The binder covered a patch where helix, loop and strand meet on a 14.7 kDa ribonuclease H-like protein from Nitrososphaerota. The patch ran from the end of one helix and the loop after it, across the face of a second helix, to a strand whose backbone was available for hydrogen bonding.

Target sequence: MCGGGDCVAFIDGASSGNPGPSAYAYLIRHGGDILRGAGYLGRDTNNYAEYQALLHCLRRAIKMGCRSLIVYSDSQLLVRQVGGEYKVRDPRLKRLRDEAVELISRFHSFEIKHIPRELNSDANKLALKALAKALRGREE

Starting binder, a nanobody (VHH): EVQLVESGGGLVQAGESLRLSCAASGSSFGFALAGWYRQPPGKQREGVAAILGDIVIDYAESVKGRFAISKANAKNTVYLQMNSLRPEDTAVYYCKVFSGGRLYWGQGTQVTVSS

The two are predicted to dock like this:
């Protein structure tokens, strides 16, 4: 029986250029189930895309009833800024970071951790797929 | 690693005040979020108050006007001032903080309010 629970997520943001066309992706695992999300973000920086991937992931995890969440990201900047180790100077990113921390507060247990890129390939593929799809649609 | 030490609980009469403290050790970054939660006897844990950065962002409706959350950044400590206490405020009170990318919970401190 599904009574809320322990979720593990992987996120990635992608951009073609910095700034350039950008997209986000996440995978959320709960038990044997995997929920995937991805979307186009318009033109922006890679760091913006990483924050949007986190925000979309957090909103989805809350909606699906995760009580505990571990988020893996291959962006060391994102992980360190969200955790408070690095200051966020960009006002746009600071607003996203504050929003992320507010969403994080809604979990019983939470952690965000850095992982090497080769361990985040599924999220990366989803983000790149969403970006490629959006760019094909715009060529017309 | 962050460790949280809660203090200030106890037994008091209705109408009296208590001040809870939650001191964090092992964090060199402070905490971006801190909050107080309580678990009344036989009930689920519920949120009481939260502060994000230096901005109070939430109070439970049942405690508005009576409780105040604050923090001392230099001491890595968050406080809950509880005034005009009622028997229904009886609970184990927990602090929760977000620091270094992780949420931490304190062990809890008992507050008992007798009529």
């Amino acid at each position: 029986m599904c009574g809320g629970g322990d979720c593990v997520a992987f996120i990635d943001g992608a951009s073609s250029g910095n700034p350039g066309p950008s997209a986000y992706a996440y995978l959320i695992r709960h038990g044997g189930d995997i929920l995937r999300g991805a979307g186009y973000l318009g033109r922006d920086t890679n760091n913006y895309a990483e924050y949007q991937a986190l925000l979309h992931c957090l909103r989805r995890a809350i909606k699906m009833g995760c009580r505990s969440l571990i988020v893996y990201s291959d962006s060391q900047l994102l992980v360190r800024q969200v955790g408070g180790e690095y200051k966020v100077r960009d006002p746009r990113l600071k607003r996203l970071r504050d929003e992320a921390v507010e969403l994080i507060s809604r979990f019983h247990s939470f952690e965000i951790k850095h992982i090497p890129r080769e361990l985040n390939s599924d999220a990366n593929k989803l983000a790149l797929k969403a970006l490629a799809k959006a760019l094909r649609g715009r060529e017309e | 690693e962050v460790q949280l030490v809660e203090s200030g609980g106890g037994l008091v009469q209705a109408g009296e005040s208590l001040r809870l403290s939650c001191a964090a050790s092992g964090s060199s970054f402070g905490f971006a979020l801190a909050g107080w939660y309580r678990q009344p006897p036989g009930k689920q844990r519920e949120g009481v108050a939260a502060i994000l950065g230096d901005i109070v962002i939430d109070y439970a409706e049942s405690v508005k006007g009576r409780f105040a959350i604050s923090k001392a950044n230099a001491k890595n400590t968050v406080y809950l001032q509880m005034n005009s206490l009622r028997p229904e405020d009886t609970a184990v009170y927990y602090c929760k903080v977000f620091s270094g990318g992780r949420l931490y919970w304190g062990q809890g401190t008992q507050v008992t309010v007798s009529s």

Numbering is sequential along each chain and follows no antibody scheme. All structures were predicted, and every effect on binding described here came from a calculation on the interface, with nothing measured at the bench.

At the start, the nanobody's CDR1 placed Phe29 against target Glu85, while its Ala32 and Leu33 joined Leu52 of CDR2 around target Val101. CDR3 lay across the helices and along the strand, and framework Trp105 met target His108. Each step was compared with the baseline, the best design up to that point, and its mutations were kept only if they improved on it.

## Step 1: R102Y

The calculation strongly disfavored R102Y in CDR3. Binder Arg102 had rested against target Glu111, and the tyrosine did too, so the contacts alone did not explain the drop. A plausible cause was the loss of a positive charge beside the glutamate.

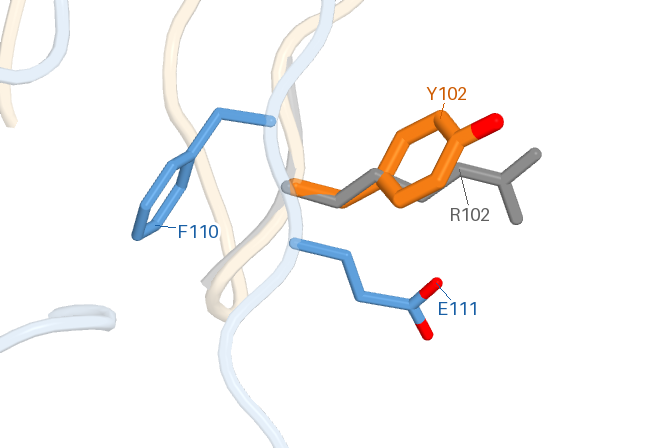
R102Y beside target Phe110 and Glu111, with the old side chain in gray, the new one in orange and target residues in blue. Only one of the repeated predictions is pictured each time, with dashes for its possible hydrogen bonds; the discussion ignores those that don't recur across predictions.

## Step 2: F31V/A32M/R102K

F31V/A32M/R102K was favored and became the baseline. In CDR1, position 31 made no lasting target contact with either side chain, but Met32 reached target Val82 and Arg97 as well as the Val101 that alanine had touched. In CDR3, Lys102 kept a positive charge against target Glu111. The longer reach of methionine was an attractive explanation, although the three mutations came together and none could be credited alone.

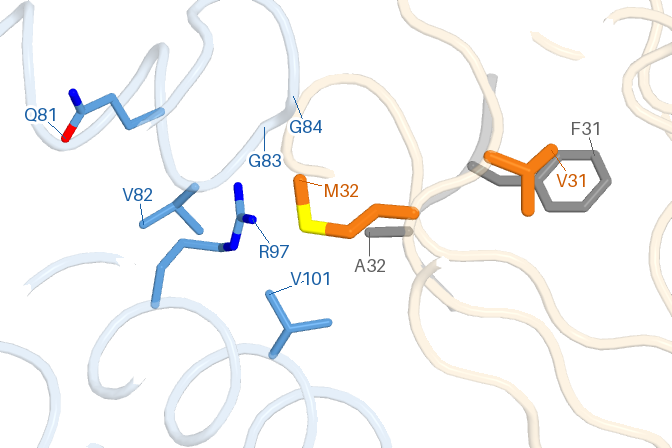
A32M and F31V with target Val82, Gly83, Gly84, Arg97 and Val101.

## Step 3: S99I/G101E/K102F

The CDR3 combination S99I/G101E/K102F was heavily disfavored. In the baseline, binder Ser99 grazed target Gly83, binder Gly101 shared a backbone hydrogen bond with target Ile112, and binder Lys102 lay against target Glu111. The variant could not be placed reliably. Adding an acid and removing a base near that glutamate may have contributed.

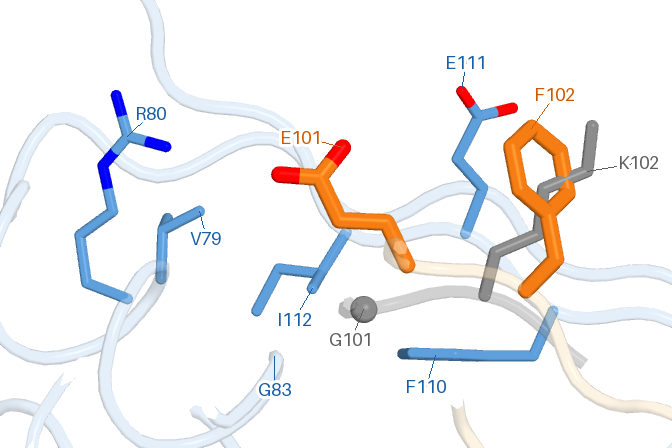
G101E and K102F with target Val79, Arg80, Glu111 and Ile112.

## Step 4: G30A

G30A left the result essentially unchanged and was not kept. Gly30 in CDR1 had no stable contact, and alanine only brushed target Gly83 and Gly84. Nearby, binder Met32 traded target Val82 for Gly84. An extra methyl group at this rim seemed to matter little.

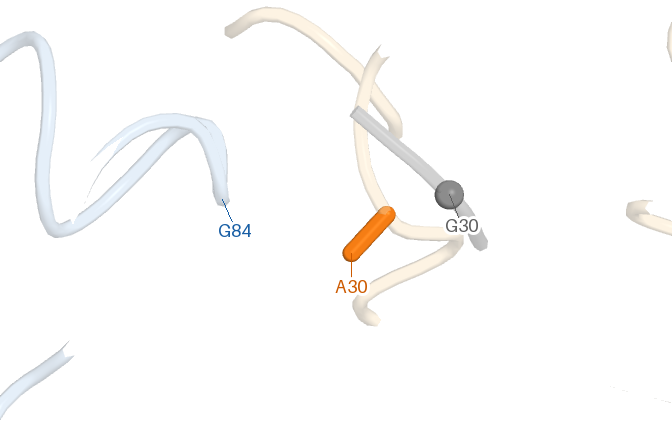
G30A near target Gly84.

## Step 5: D54N

The calculation was indifferent to D54N, so Asp54 stayed. Neither side chain at this CDR2 position engaged the target consistently, which probably explained why removing the charge had so little effect. Binder Met32 again lost target Val82 without evident cost.

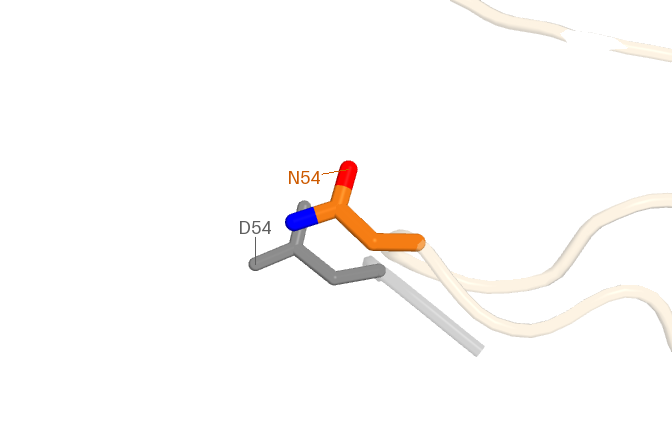
D54N, with no target residue close enough to be drawn.

## Step 6: L52F

L52F in CDR2 was disfavored. Leucine sat against Asp98 and Val101 on the target helix, and phenylalanine met the same residues, suggesting that the rigid ring added bulk without improving the fit. Binder Met32 lost target Val82, but that had also happened in steps with no penalty.

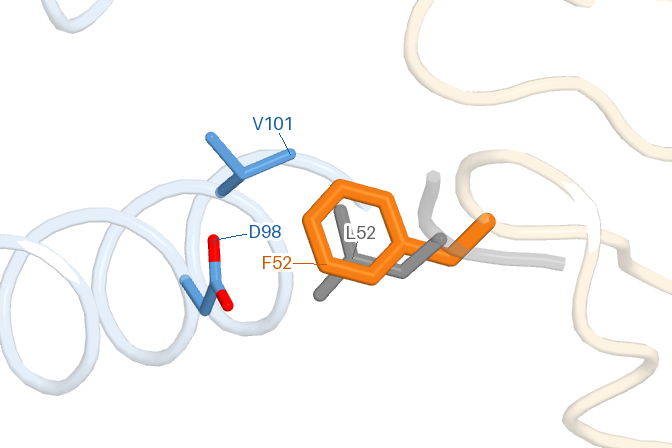
L52F with target Asp98 and Val101.

## Step 7: L103H

With L103H, the design was strongly disfavored. Leu103 in CDR3 had nestled among target Ile104, Phe107, Ser109 and Phe110, pairing its backbone with that of Phe110. No dependable pose emerged for the histidine variant. Its polar ring was presumably a poor match for this largely hydrophobic site between helix and strand.

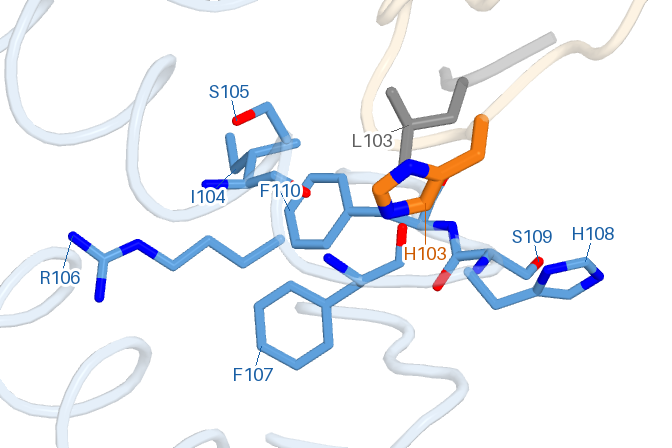
L103H laid onto the baseline pose, with target Ile104, Phe107, Ser109 and Phe110.

## Step 8: G101F

The calculation disfavored G101F by a wide margin. This CDR3 residue retained its backbone hydrogen bond to target Ile112, and the new ring added packing against target Val79, Gly83 and Ile112, while binder Met32 slipped off target Val82. These contacts did not account for the result. Glycine may have allowed a loop conformation that became strained with a side chain present.

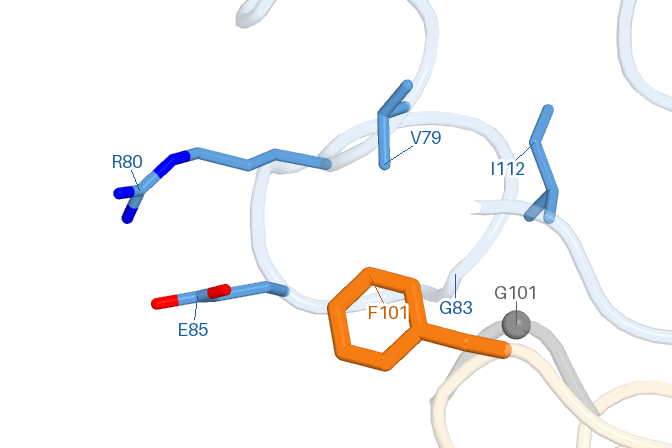
G101F with target Val79, Gly83 and Ile112.

## Step 9: L103Q

L103Q was sharply disfavored. Like leucine, glutamine touched target Ile104 and Phe110 and kept the backbone pairing with Phe110. It gave up packing against target Phe107 and Ser109, and instead formed a hydrogen bond to the Phe107 backbone. That bond apparently could not repay the cost of putting an amide in a greasy site, a reading consistent with the histidine result.

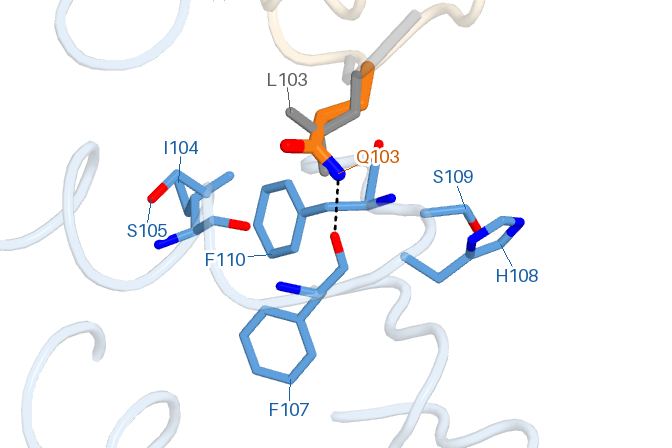
L103Q with target Ile104, Phe107, Ser109 and Phe110.

## Step 10: F98A/G100N/K102T

Together, F98A/G100N/K102T in CDR3 were strongly disfavored. Binder Phe98 had covered target Val82, Val101, Ile104 and Phe110, binder Gly100 had bonded backbone to backbone with target Gly83, and binder Lys102 had flanked target Glu111. The variant's placement was uncertain. Uncovering the hydrophobic cluster, replacing a flexible glycine and removing the charge could each have hurt.

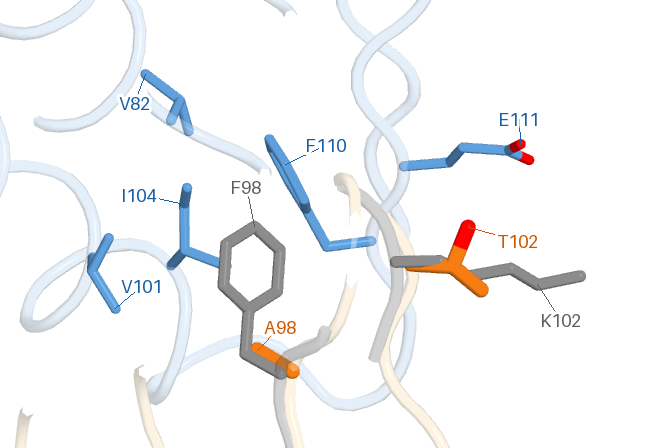
F98A and K102T laid onto the baseline pose, with target Val82, Val101, Ile104, Phe110 and Glu111.

## Step 11: M32F/F98W/K102W

The calculation heavily disfavored M32F/F98W/K102W. Binder Met32 and Phe98 had shared target Val82 and Val101, so enlarging both may have crowded that surface. Binder position 102 also lost its charge beside target Glu111. With no trustworthy model of the complex and three simultaneous mutations, the cause remained open.

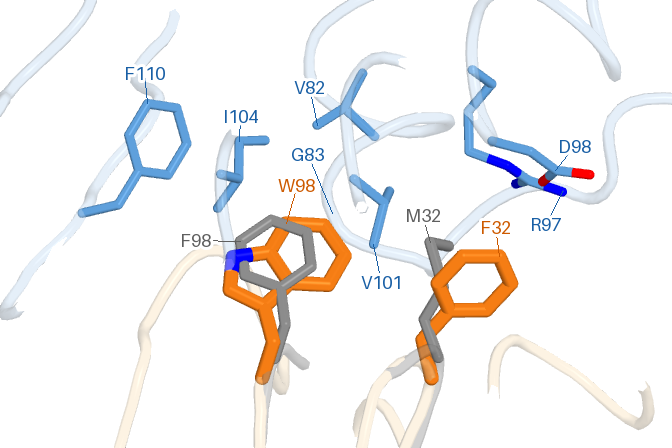
F98W and M32F with target Val82, Arg97, Val101, Ile104 and Phe110.

## Step 12: F29L

F29L was neither clearly favored nor disfavored, and Phe29 remained. Both side chains at this CDR1 position leaned on target Glu85, so the contact did not appear to need an aromatic ring.

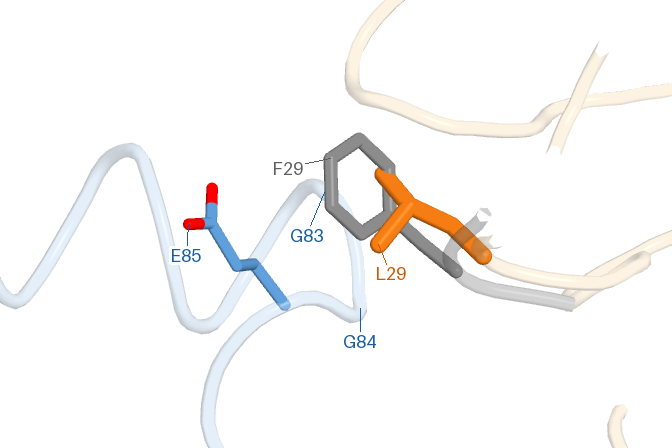
F29L with target Gly83, Gly84 and Glu85.

## Step 13: K96H

K96H in CDR3 came out strongly disfavored. Lysine had donated hydrogen bonds to the backbone of target Ser105 and Phe107, whereas histidine merely rested against Ser105. Binder Leu103 also lost contact with target Ile104 and Ser109. The end of a helix exposes carbonyl oxygens that suit a long, positively charged side chain, and the shorter, mostly neutral histidine probably could not serve them.

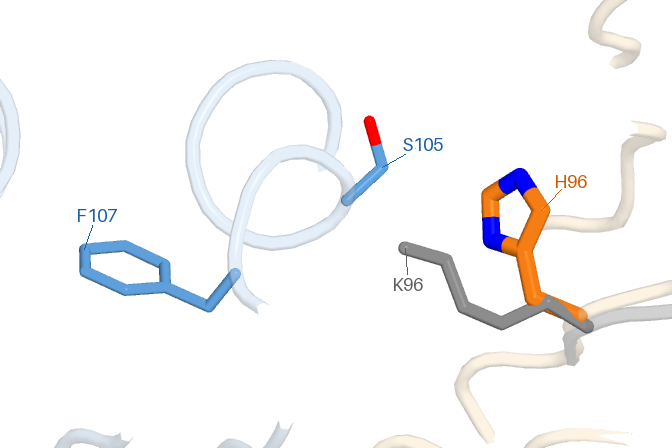
K96H with target Ser105 and Phe107.

## Step 14: L33I/F98P/K102R

L33I/F98P/K102R was disfavored by a large margin. Binder Leu33 had touched target Val101 and Ser105, next to the cluster under binder Phe98, but the new contacts could not be assigned with confidence. Arginine at binder position 102 had already been accommodated beside target Glu111 in the starting design. Proline was the likelier suspect, since it removed the aromatic ring and restricted the backbone, though this step did not isolate it.

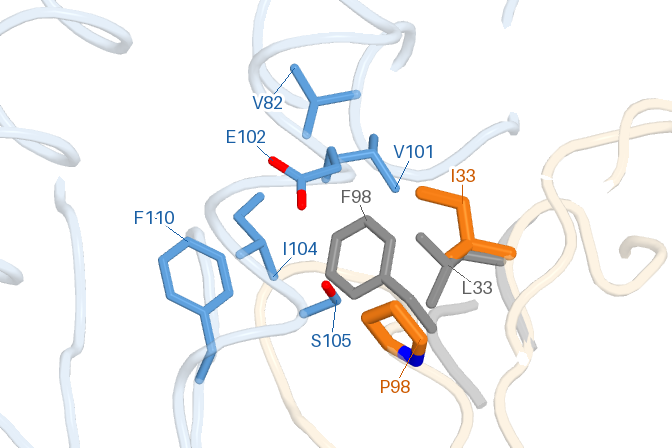
F98P and L33I laid onto the baseline pose, with target Val82, Val101, Ile104, Ser105 and Phe110.

## Step 15: L103G

The calculation strongly disfavored L103G. Glycine removed the side chain that had fitted among target Ile104, Phe107, Ser109 and Phe110, and no convincing pose was found. Although glycine could in principle still pair with the strand, all three replacements of binder Leu103 pointed to a need for its nonpolar bulk.

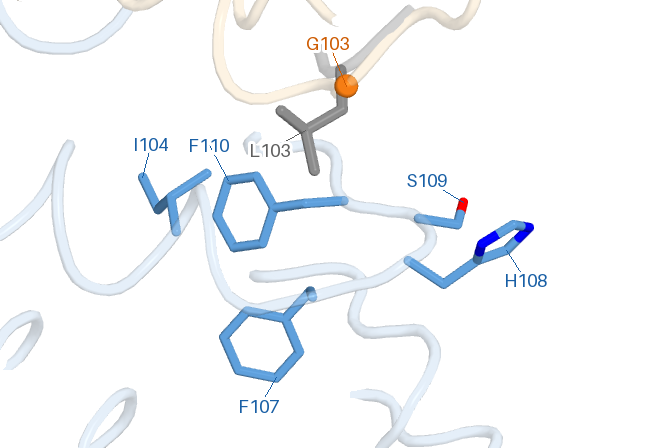
L103G laid onto the baseline pose, with target Ile104, Phe107, Ser109 and Phe110.

## Step 16: L33Y

L33Y in CDR1 was favored by the calculation and joined the baseline. Leucine had contacted target Val101 and Ser105, while tyrosine kept only Ser105, and binder Met32 shifted from target Val82 to Gly84. The gain was not obvious from these contacts. A broad ring with a polar tip may have suited the surface around the serine better, but no hydrogen bond from it to the target was seen.

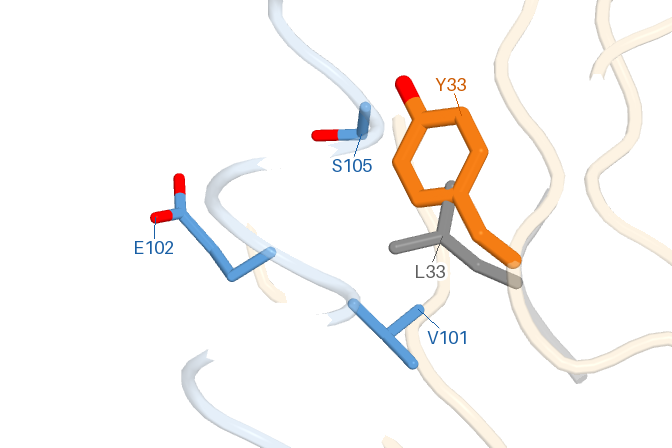
L33Y with target Val101, Glu102 and Ser105.

## Step 17: Y33N/F98G/G101R

Against that baseline, Y33N/F98G/G101R was heavily disfavored. The mutations removed the binder's rings from target Ser105 and from the hydrophobic cluster, and replaced the glycine paired with target Ile112 by a long, charged residue. The complex could not be modelled reliably, and any of the three might have been responsible.

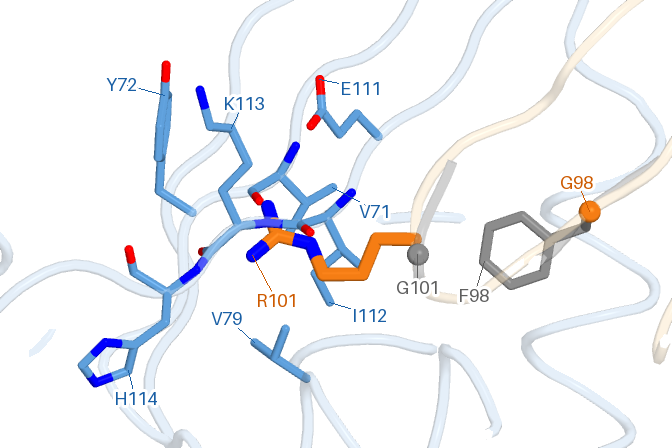
F98G and G101R laid onto the baseline pose, with target Val79, Glu111, Ile112 and Lys113.

## The resulting design

The best design was the one from step 16, carrying F31V/A32M/L33Y/R102K. The calculation strongly favored it over the start, and its interface was predicted with confidence.

Final sequence: EVQLVESGGGLVQAGESLRLSCAASGSSFGVMYAGWYRQPPGKQREGVAAILGDIVIDYAESVKGRFAISKANAKNTVYLQMNSLRPEDTAVYYCKVFSGGKLYWGQGTQVTVSS

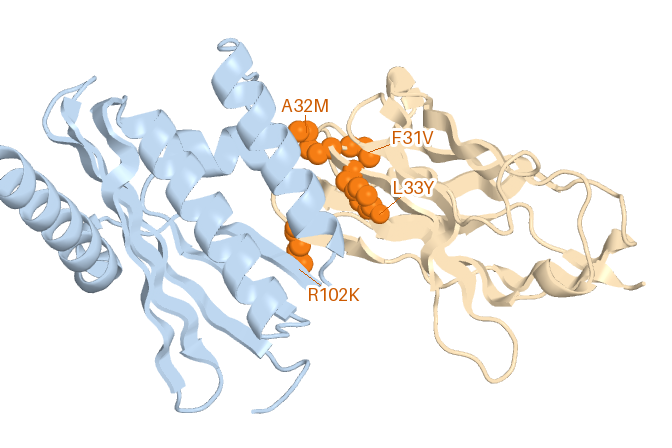
The whole final complex, with the target in pale blue, the binder in pale orange and side chains that differ from the start as orange spheres.

## What this target asks of a binder

The predictions favored an interface built on CDR3. Binder Phe98 covered target Val82, Val101, Ile104 and Phe110, binder Leu103 supplied nonpolar bulk between helix and strand, and binder Lys96 reached the backbone of target Ser105 and Phe107. Binder Gly100, Gly101 and Leu103 made main-chain hydrogen bonds to target Gly83, Ile112 and Phe110, respectively, and a lysine or arginine at binder position 102 suited target Glu111. Single mutations supported the preferences at binder positions 96, 101, 102 and 103. The case for Phe98 and Gly100 rested on contacts and combined mutations, and framework Trp105 was never varied.

CDR1 offered more room for change. The calculation favored Tyr33 against target Ser105, and Met32 in the company of Val31 and Lys102, while the mutations tried at binder positions 29, 30 and 54 made little difference. On the binder, the predictions argued against a polar or absent side chain at 103, histidine at 96, and aromatic rings at 52, 101 or 102, even where a ring added contacts.